Designing a minibinder against a GyrI-like domain

An exposed protein surface poses a chemical problem: a binder must cover oily side chains while replacing the hydrogen bonds that polar groups make with water. Here that surface is a patch of strands and loops on the GyrI-like domain-containing protein of Vallitalea pronyensis, and the binder has 74 residues. All structures and binding effects are computed, and none has been tested by experiment.

Target sequence: MMTMEFIKITEQSFQLVGMNFYGDPFENKSAWEEENGIGELWRRFMKFYLAHEDAIKQQINKHEFIEIHLTNDETKEKGLYEIFVGTQVKEFEAIPEACVAKQLPLRAYAVFSVKGDEIASDWYHYMHHEWQPTSGYNIIESYSMILYDEHFKGMDQLDESIVYAYVPLVRDDACDA

Starting binder: MEDEEDEILNRLRRVLAEGDDDDLERLGLTEEEFFKLIRKFPYVQIIPREGRTEVIIEDEDGIPLRFNFRRRRR

This is the structural model for those sequences.
Amino acid sequence: MMTMEFIKITEQSFQLVGMNFYGDPFENKSAWEEENGIGELWRRFMKFYLAHEDAIKQQINKHEFIEIHLTNDETKEKGLYEIFVGTQVKEFEAIPEACVAKQLPLRAYAVFSVKGDEIASDWYHYMHHEWQPTSGYNIIESYSMILYDEHFKGMDQLDESIVYAYVPLVRDDACDA
Amino acid sequence: MEDEEDEILNRLRRVLAEGDDDDLERLGLTEEEFFKLIRKFPYVQIIPREGRTEVIIEDEDGIPLRFNFRRRRR
């Protein structure tokens, strides 16, 4: 039984400041996230964020962070992703030299809550094979987002944790193959 | 005013589509004005570098158009 649950469809844009890398996020697979590329990215970003109070201007919510997995032609062929971690801002101002900024367009997203051990699982089957077929939308596969806020208690406390998946959508008028 | 912003935006689109490096002084823009105008594009990435800032604007097809400008670091 799934502990992943569809919540809503929302329309929004994103302006984000954070850090990224490009590579195989699973190359160091000795332990979960803190020992793979994603975990190293989170450590680097949070070290900067905590050490430099208010360096990220116009932050919308100081308790909210976003991880983005972006795909391209090399993802399928070589397992390479761009991974971004950061936070939403209201407007871009001076971007810290340690950071990059990303703007994503206004579009529809399906929002899912993910609880417990499911947080560390593969969400693809549920989203694409259980939710999407009757939703009236197609999932845009070029990126997906995970929102972390105060409901995420850490990987050592998953049973008390919730995260939110945001996947971009286009209305179902043609299947992109 | 809005007509002028549209014209500047179209100039920026043409420069970016041609793949030329450019700078804000040639466009008659401050950095703050530039950040407001790029909100009109769907995908934008801003990467501070030594002595300059790289801006990548991607259209809906994911093809990047690159623009560089010189700025003072903060």
């Amino acid at each position: 039984m799934m502990t992943m649950e569809f919540i809503k469809i929302t329309e929004q844009s994103f302006q984000l400041v954070g850090m990224n890398f490009y590579g195989d996020p699973f190359e160091n697979k000795s332990a979960w996230e803190e020992e793979n590329g994603i975990g190293e990215l989170w450590r680097r970003f949070m070290k900067f964020y905590l050490a430099h109070e208010d360096a990220i201007k116009q932050q919308i919510n100081k308790h909210e962070f976003i991880e983005i997995h972006l795909t391209n032609d090399e993802t399928k062929e070589k397992g390479l992703y761009e991974i971004f971690v950061g936070t939403q801002v209201k407007e871009f101002e001076a971007i810290p030299e340690a950071c990059v900024a990303k703007q994503l367009p206004l579009r529809a997203y399906a929002v899912f809550s993910v609880k417990g051990d499911e947080i560390a699982s593969d969400w693809y089957h549920y989203m694409h094979h259980e939710w999407q077929p009757t939703s009236g939308y197609n999932i845009i596969e070029s990126y997906s987002m995970i929102l972390y806020d105060e409901h995420f208690k850490g990987m050592d406390q998953l049973d008390e944790s919730i995260v939110y998946a945001y996947v971009p959508l286009v209305r179902d008028d043609a299947c992109d193959a | 005013m809005e007509d002028e912003e549209d014209e500047i935006l179209n100039r920026l689109r043409r420069v970016l589509a041609e793949g030329d490096d450019d700078d804000l002084e040639r466009l008659g823009l401050t950095e703050e004005e530039f950040f407001k105008l790029i909100r009109k594009f769907p995908y934008v990435q801003i990467i501070p570098r030594e002595g300059r800032t790289e801006v990548i604007i991607e259209d809906e097809d994911g093809i990047p158009l690159r623009f560089n400008f010189r700025r003072r670091r903060r």

Swaps always refer to the binder. Each round is compared with the template, the best design so far.

1. Does E25D+E31D+Q45H send predicted binding up, down or flat? Down, and the template stays. Neither helical glutamate has a steady target contact, whereas Q45, in the binder's first strand, lies against target K102 and hydrogen-bonds to it. The variant has no reliable docking, so the swaps' effects cannot be separated.

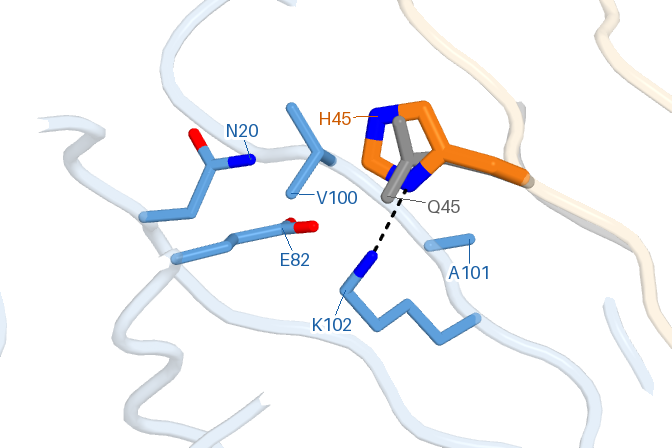
Q45H near target V100, A101 and K102, with the old side chain gray, the new one orange and target residues blue. These views use one predicted model apiece and draw its polar contacts as dashes; the discussion ignores those that don't recur across predictions.

2. Is predicted binding preserved in F35L+R39K+E60K? No, it is greatly reduced. In the third helix, F35 rests on target F92 and E93, and R39 hydrogen-bonds to target Q15; loop residue E60 only grazes the target. No dependable complex emerges, perhaps because leucine covers less surface and lysine has less reach.

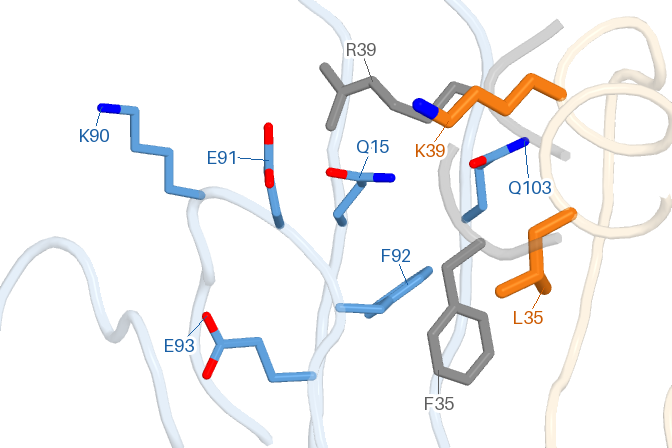
F35L and R39K near target Q15, F92 and E93.

3. Does R39T+Q45H raise, lower or preserve modelled binding? It lowers it sharply. Both swaps alter hydrogen-bonding side chains, the partners of target Q15 and K102. With the variant's placement uncertain, neither can be singled out.

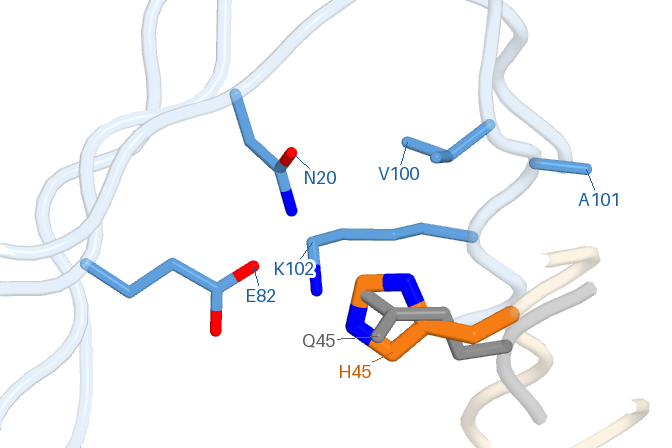
Q45H near target V100 and K102, with the variant laid onto the earlier design's pose.

4. Which way is Y43Q+V44F predicted to shift affinity? Steeply downward. In the first strand, Y43 touches target L104 and P105 and hydrogen-bonds to target R107, while V44 pairs backbone to backbone with target Q103. Losing one ring and adding another next door may upset this pairing; no convincing complex remains.

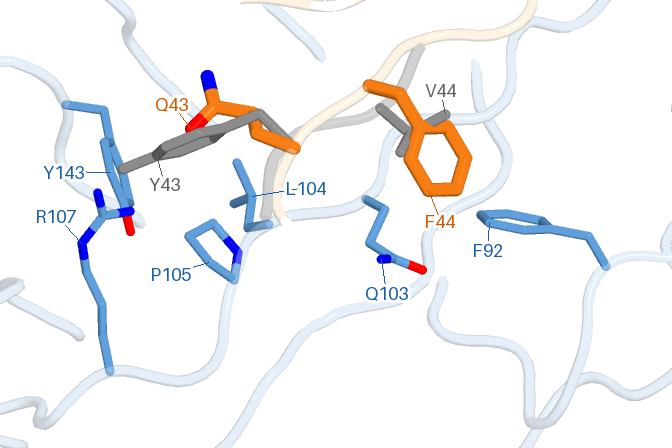
Y43Q and V44F near target Q103, L104, P105 and R107.

5. Is E32R+R39T+I47A expected to enhance or reduce affinity? To enhance it, and this becomes the template. In the third helix, R32 gains a salt bridge to target E91. T39 trades the bond to target Q15 for contact with F92 and Q103, including a backbone hydrogen bond to the latter. Strand residue A47 keeps only a faint touch on target V100, and Y43's hydrogen bond moves from target R107 to K102. R39T also appears in round 3, so its value seems to depend on context.

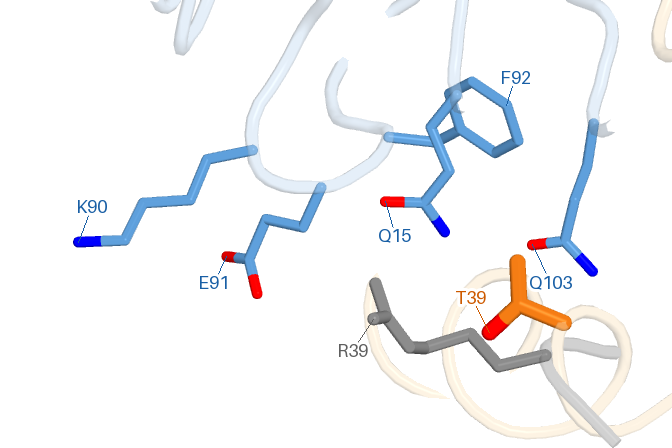
R39T near target Q15, F92 and Q103.

6. Is predicted binding up, down or flat with K36L+T39D+P48L? Far down, without a trustworthy pose. Leucine cannot keep helical K36's salt bridge to target E91, aspartate puts a charge beside oily target F92, and strand residue P48 no longer offers its ring to target I95 and E97. Any of these could contribute.

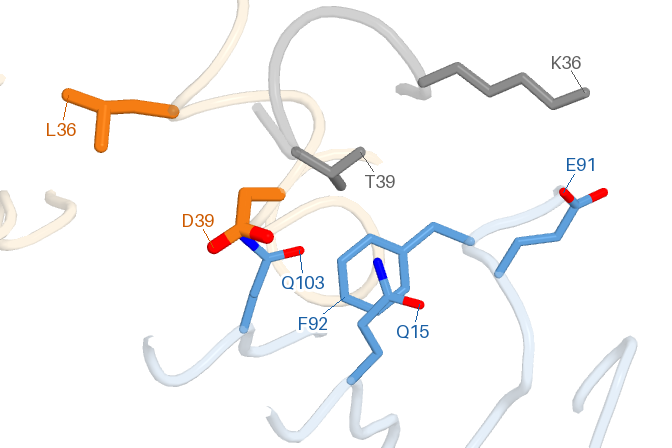
T39D and K36L near target E91, F92 and Q103, with the variant laid onto the earlier design's pose.

7. Does F35M+K36H preserve modelled binding? No, it falls a long way. F35's contacts with target F92 and I95 vanish, as does K36's salt bridge. R32 also loses its salt bridge and T39 its close fit, suggesting that the third helix loosens as a unit.

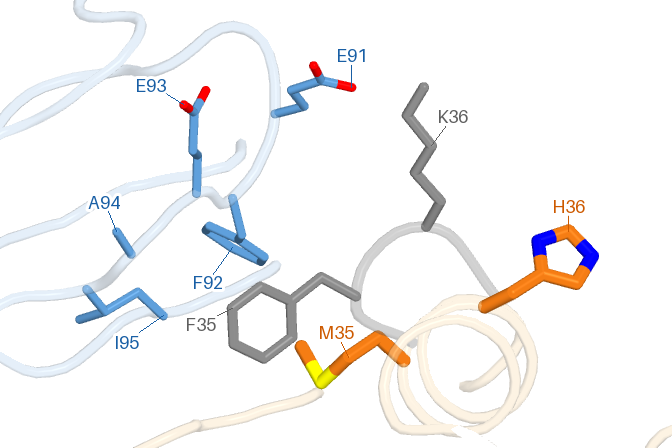
F35M and K36H near target E91, F92 and I95.

8. Should E31F+K36E+Q45E raise, lower or preserve binding? It is predicted to lower it greatly, leaving no credible docking. Helical E31 only brushes target A94, and Q45 meets target V100 and K102. Charge repulsion is one plausible cause, since K36E sets an acid opposite target E91.

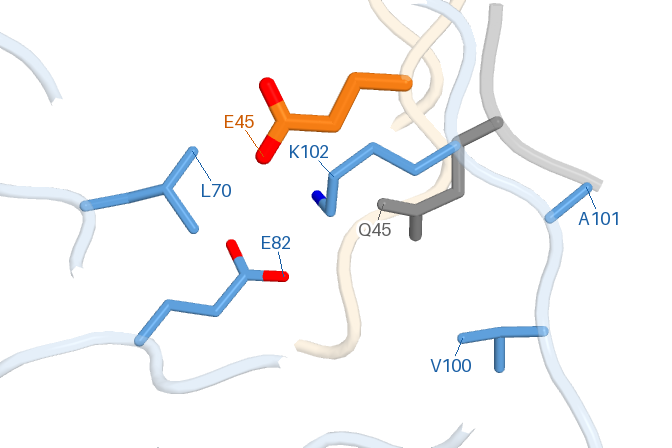
Q45E near target E82, V100 and K102.

9. In which direction does K36R+Q45H move computed affinity? Neither, so the template stays. H45 reproduces glutamine's contacts with target V100 and K102. R36 drops the salt bridge to target E91, while Y43 shifts from target K102 back to P105 and R107. That bridge therefore seems dispensable.

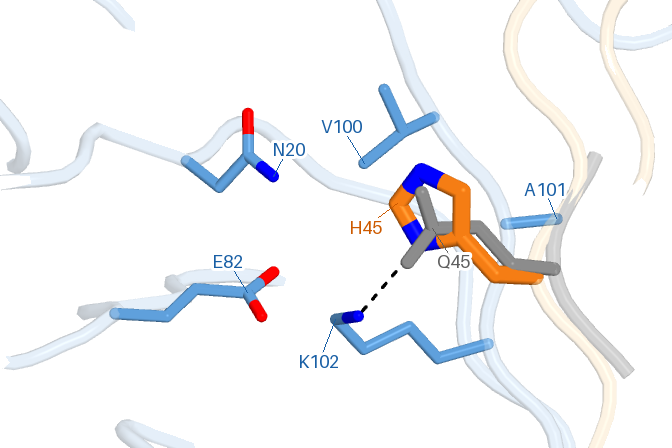
Q45H near target V100, A101 and K102.

10. Is P42A+I46G+R71Q expected to enhance or reduce affinity? To reduce it severely, with no settled pose. P42 skims the target from a loop, and R71, in another, hydrogen-bonds to target I95's backbone. Strand residue I46 touches target F92 and pairs with A101's backbone. Glycine removes that oily side chain and favors strands poorly, making it a likely contributor.

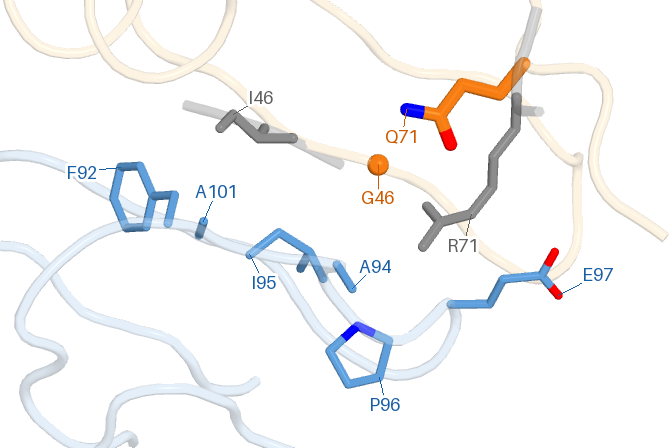
I46G and R71Q near target F92, I95 and A101, with the variant laid onto the earlier design's pose.

11. Up, down or flat: what is the prediction for F41L+P48I? Well down, and the docking becomes uncertain. Loop residue F41 makes a backbone hydrogen bond to target Q103, and P48 sits against target I95 and E97. Both replacements are hydrophobic, so shape may matter more than oiliness.

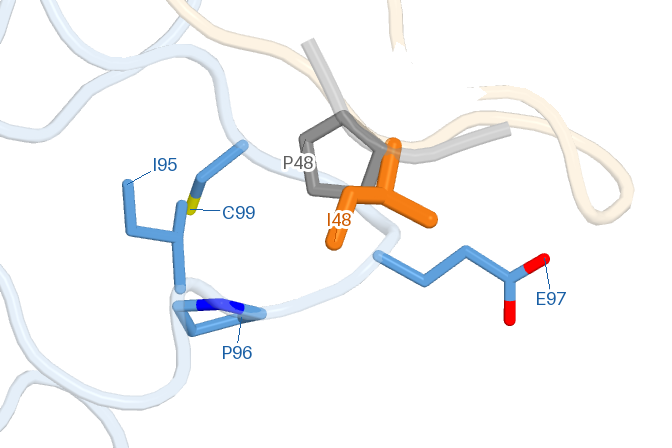
P48I near target I95, P96 and E97.

12. Does predicted binding survive E5D+P42N+Q45H? It is reduced. Position 5, in the first helix, has no steady contact either way. N42 gains firmer contact with target P105 and H45 keeps glutamine's partners, but T39 loses its fit against target F92 and Q103. Replacing proline may reshape the loop that follows that helical residue.

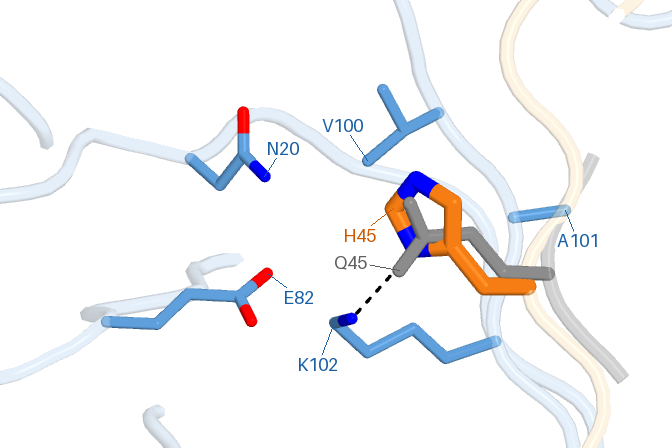
Q45H near target V100, A101 and K102.

13. Does Q45H+T53Y raise, lower or preserve computed binding? It raises it greatly, giving a new template. H45 keeps the hydrogen bond to target K102 and now lies against that residue as well as V100. In the second strand, T53 has no steady contact, but the larger Y53 reaches target I95. I46 also gains I95, and F35 gains target E93. Fuller burial of I95 could explain the gain, though neither swap is tested alone.

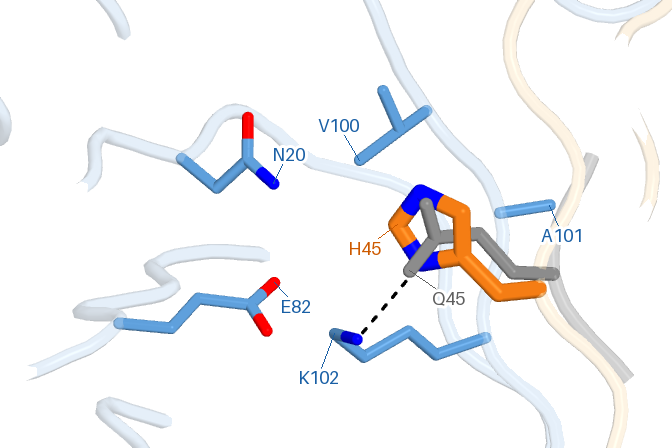
Q45H near target V100, A101 and K102.

14. Which way should Y43H+P48F shift affinity? Strongly downward, by prediction, with no reliable placement. Histidine may be too short to match Y43's contacts with target K102 and L104, and phenylalanine too bulky for P48's seat on target I95 and E97.

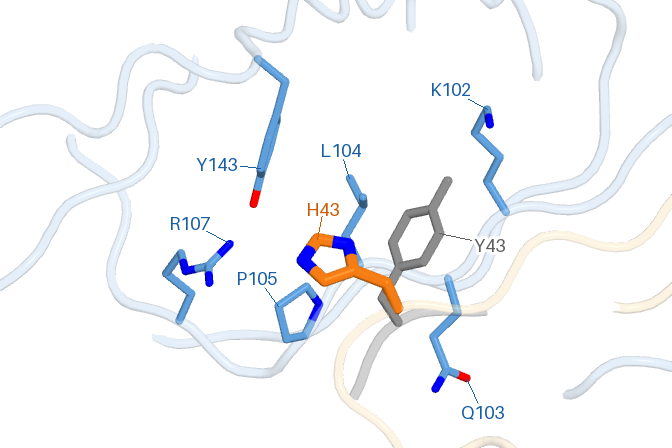
Y43H near target K102, L104 and P105.

15. Is E25D+E33Q+L37V expected to enhance or reduce affinity? To enhance it, and all three swaps are kept. These positions, in the second and third helices, have no steady target contact before or after, so the contacts do not explain the gain.

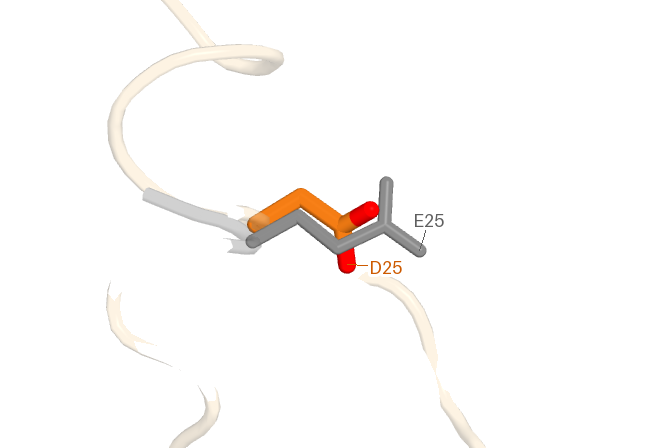
E25D, with no target residue close enough to be drawn.

The best design overall comes from round 15 and carries E25D+E32R+E33Q+L37V+R39T+Q45H+I47A+T53Y. Its modelled interface is confident, and it is predicted to bind far better than the start.

Final binder: MEDEEDEILNRLRRVLAEGDDDDLDRLGLTERQFFKVITKFPYVHIAPREGRYEVIIEDEDGIPLRFNFRRRRR

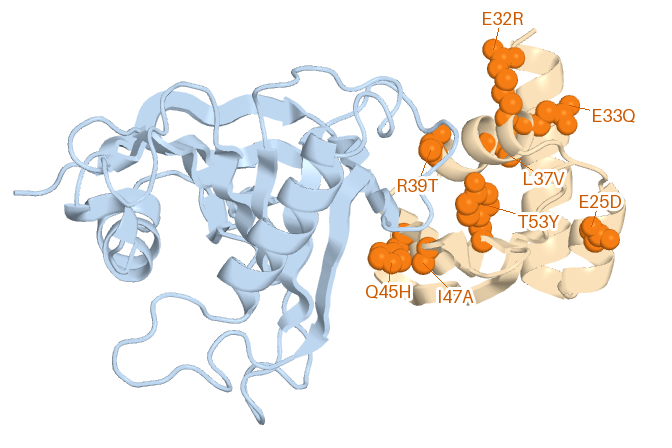
The final complex, with the target pale blue, the binder pale orange and side chains that differ from the start as orange spheres.

What does this target want from a binder? The predictions favor a strand that pairs through V44 and I46 with the backbone of target Q103 and A101, with T39 and F41 adding hydrogen bonds to Q103. They favor covering target F92 and I95 with aromatic rings at 35 and 53, a branched oily side chain at 46, compact threonine at 39 and proline at 48. Tyrosine at 43 and histidine at 45 combine surface contact with hydrogen bonds to target K102, and R71 offers positive charge to target E97.

The predictions disfavor variants that replace F35 or P48, strip the side chain from 46, shrink Y43, or put acids at 36 or 39. Each of those changes comes with other swaps, so these are cautions rather than rules for single positions.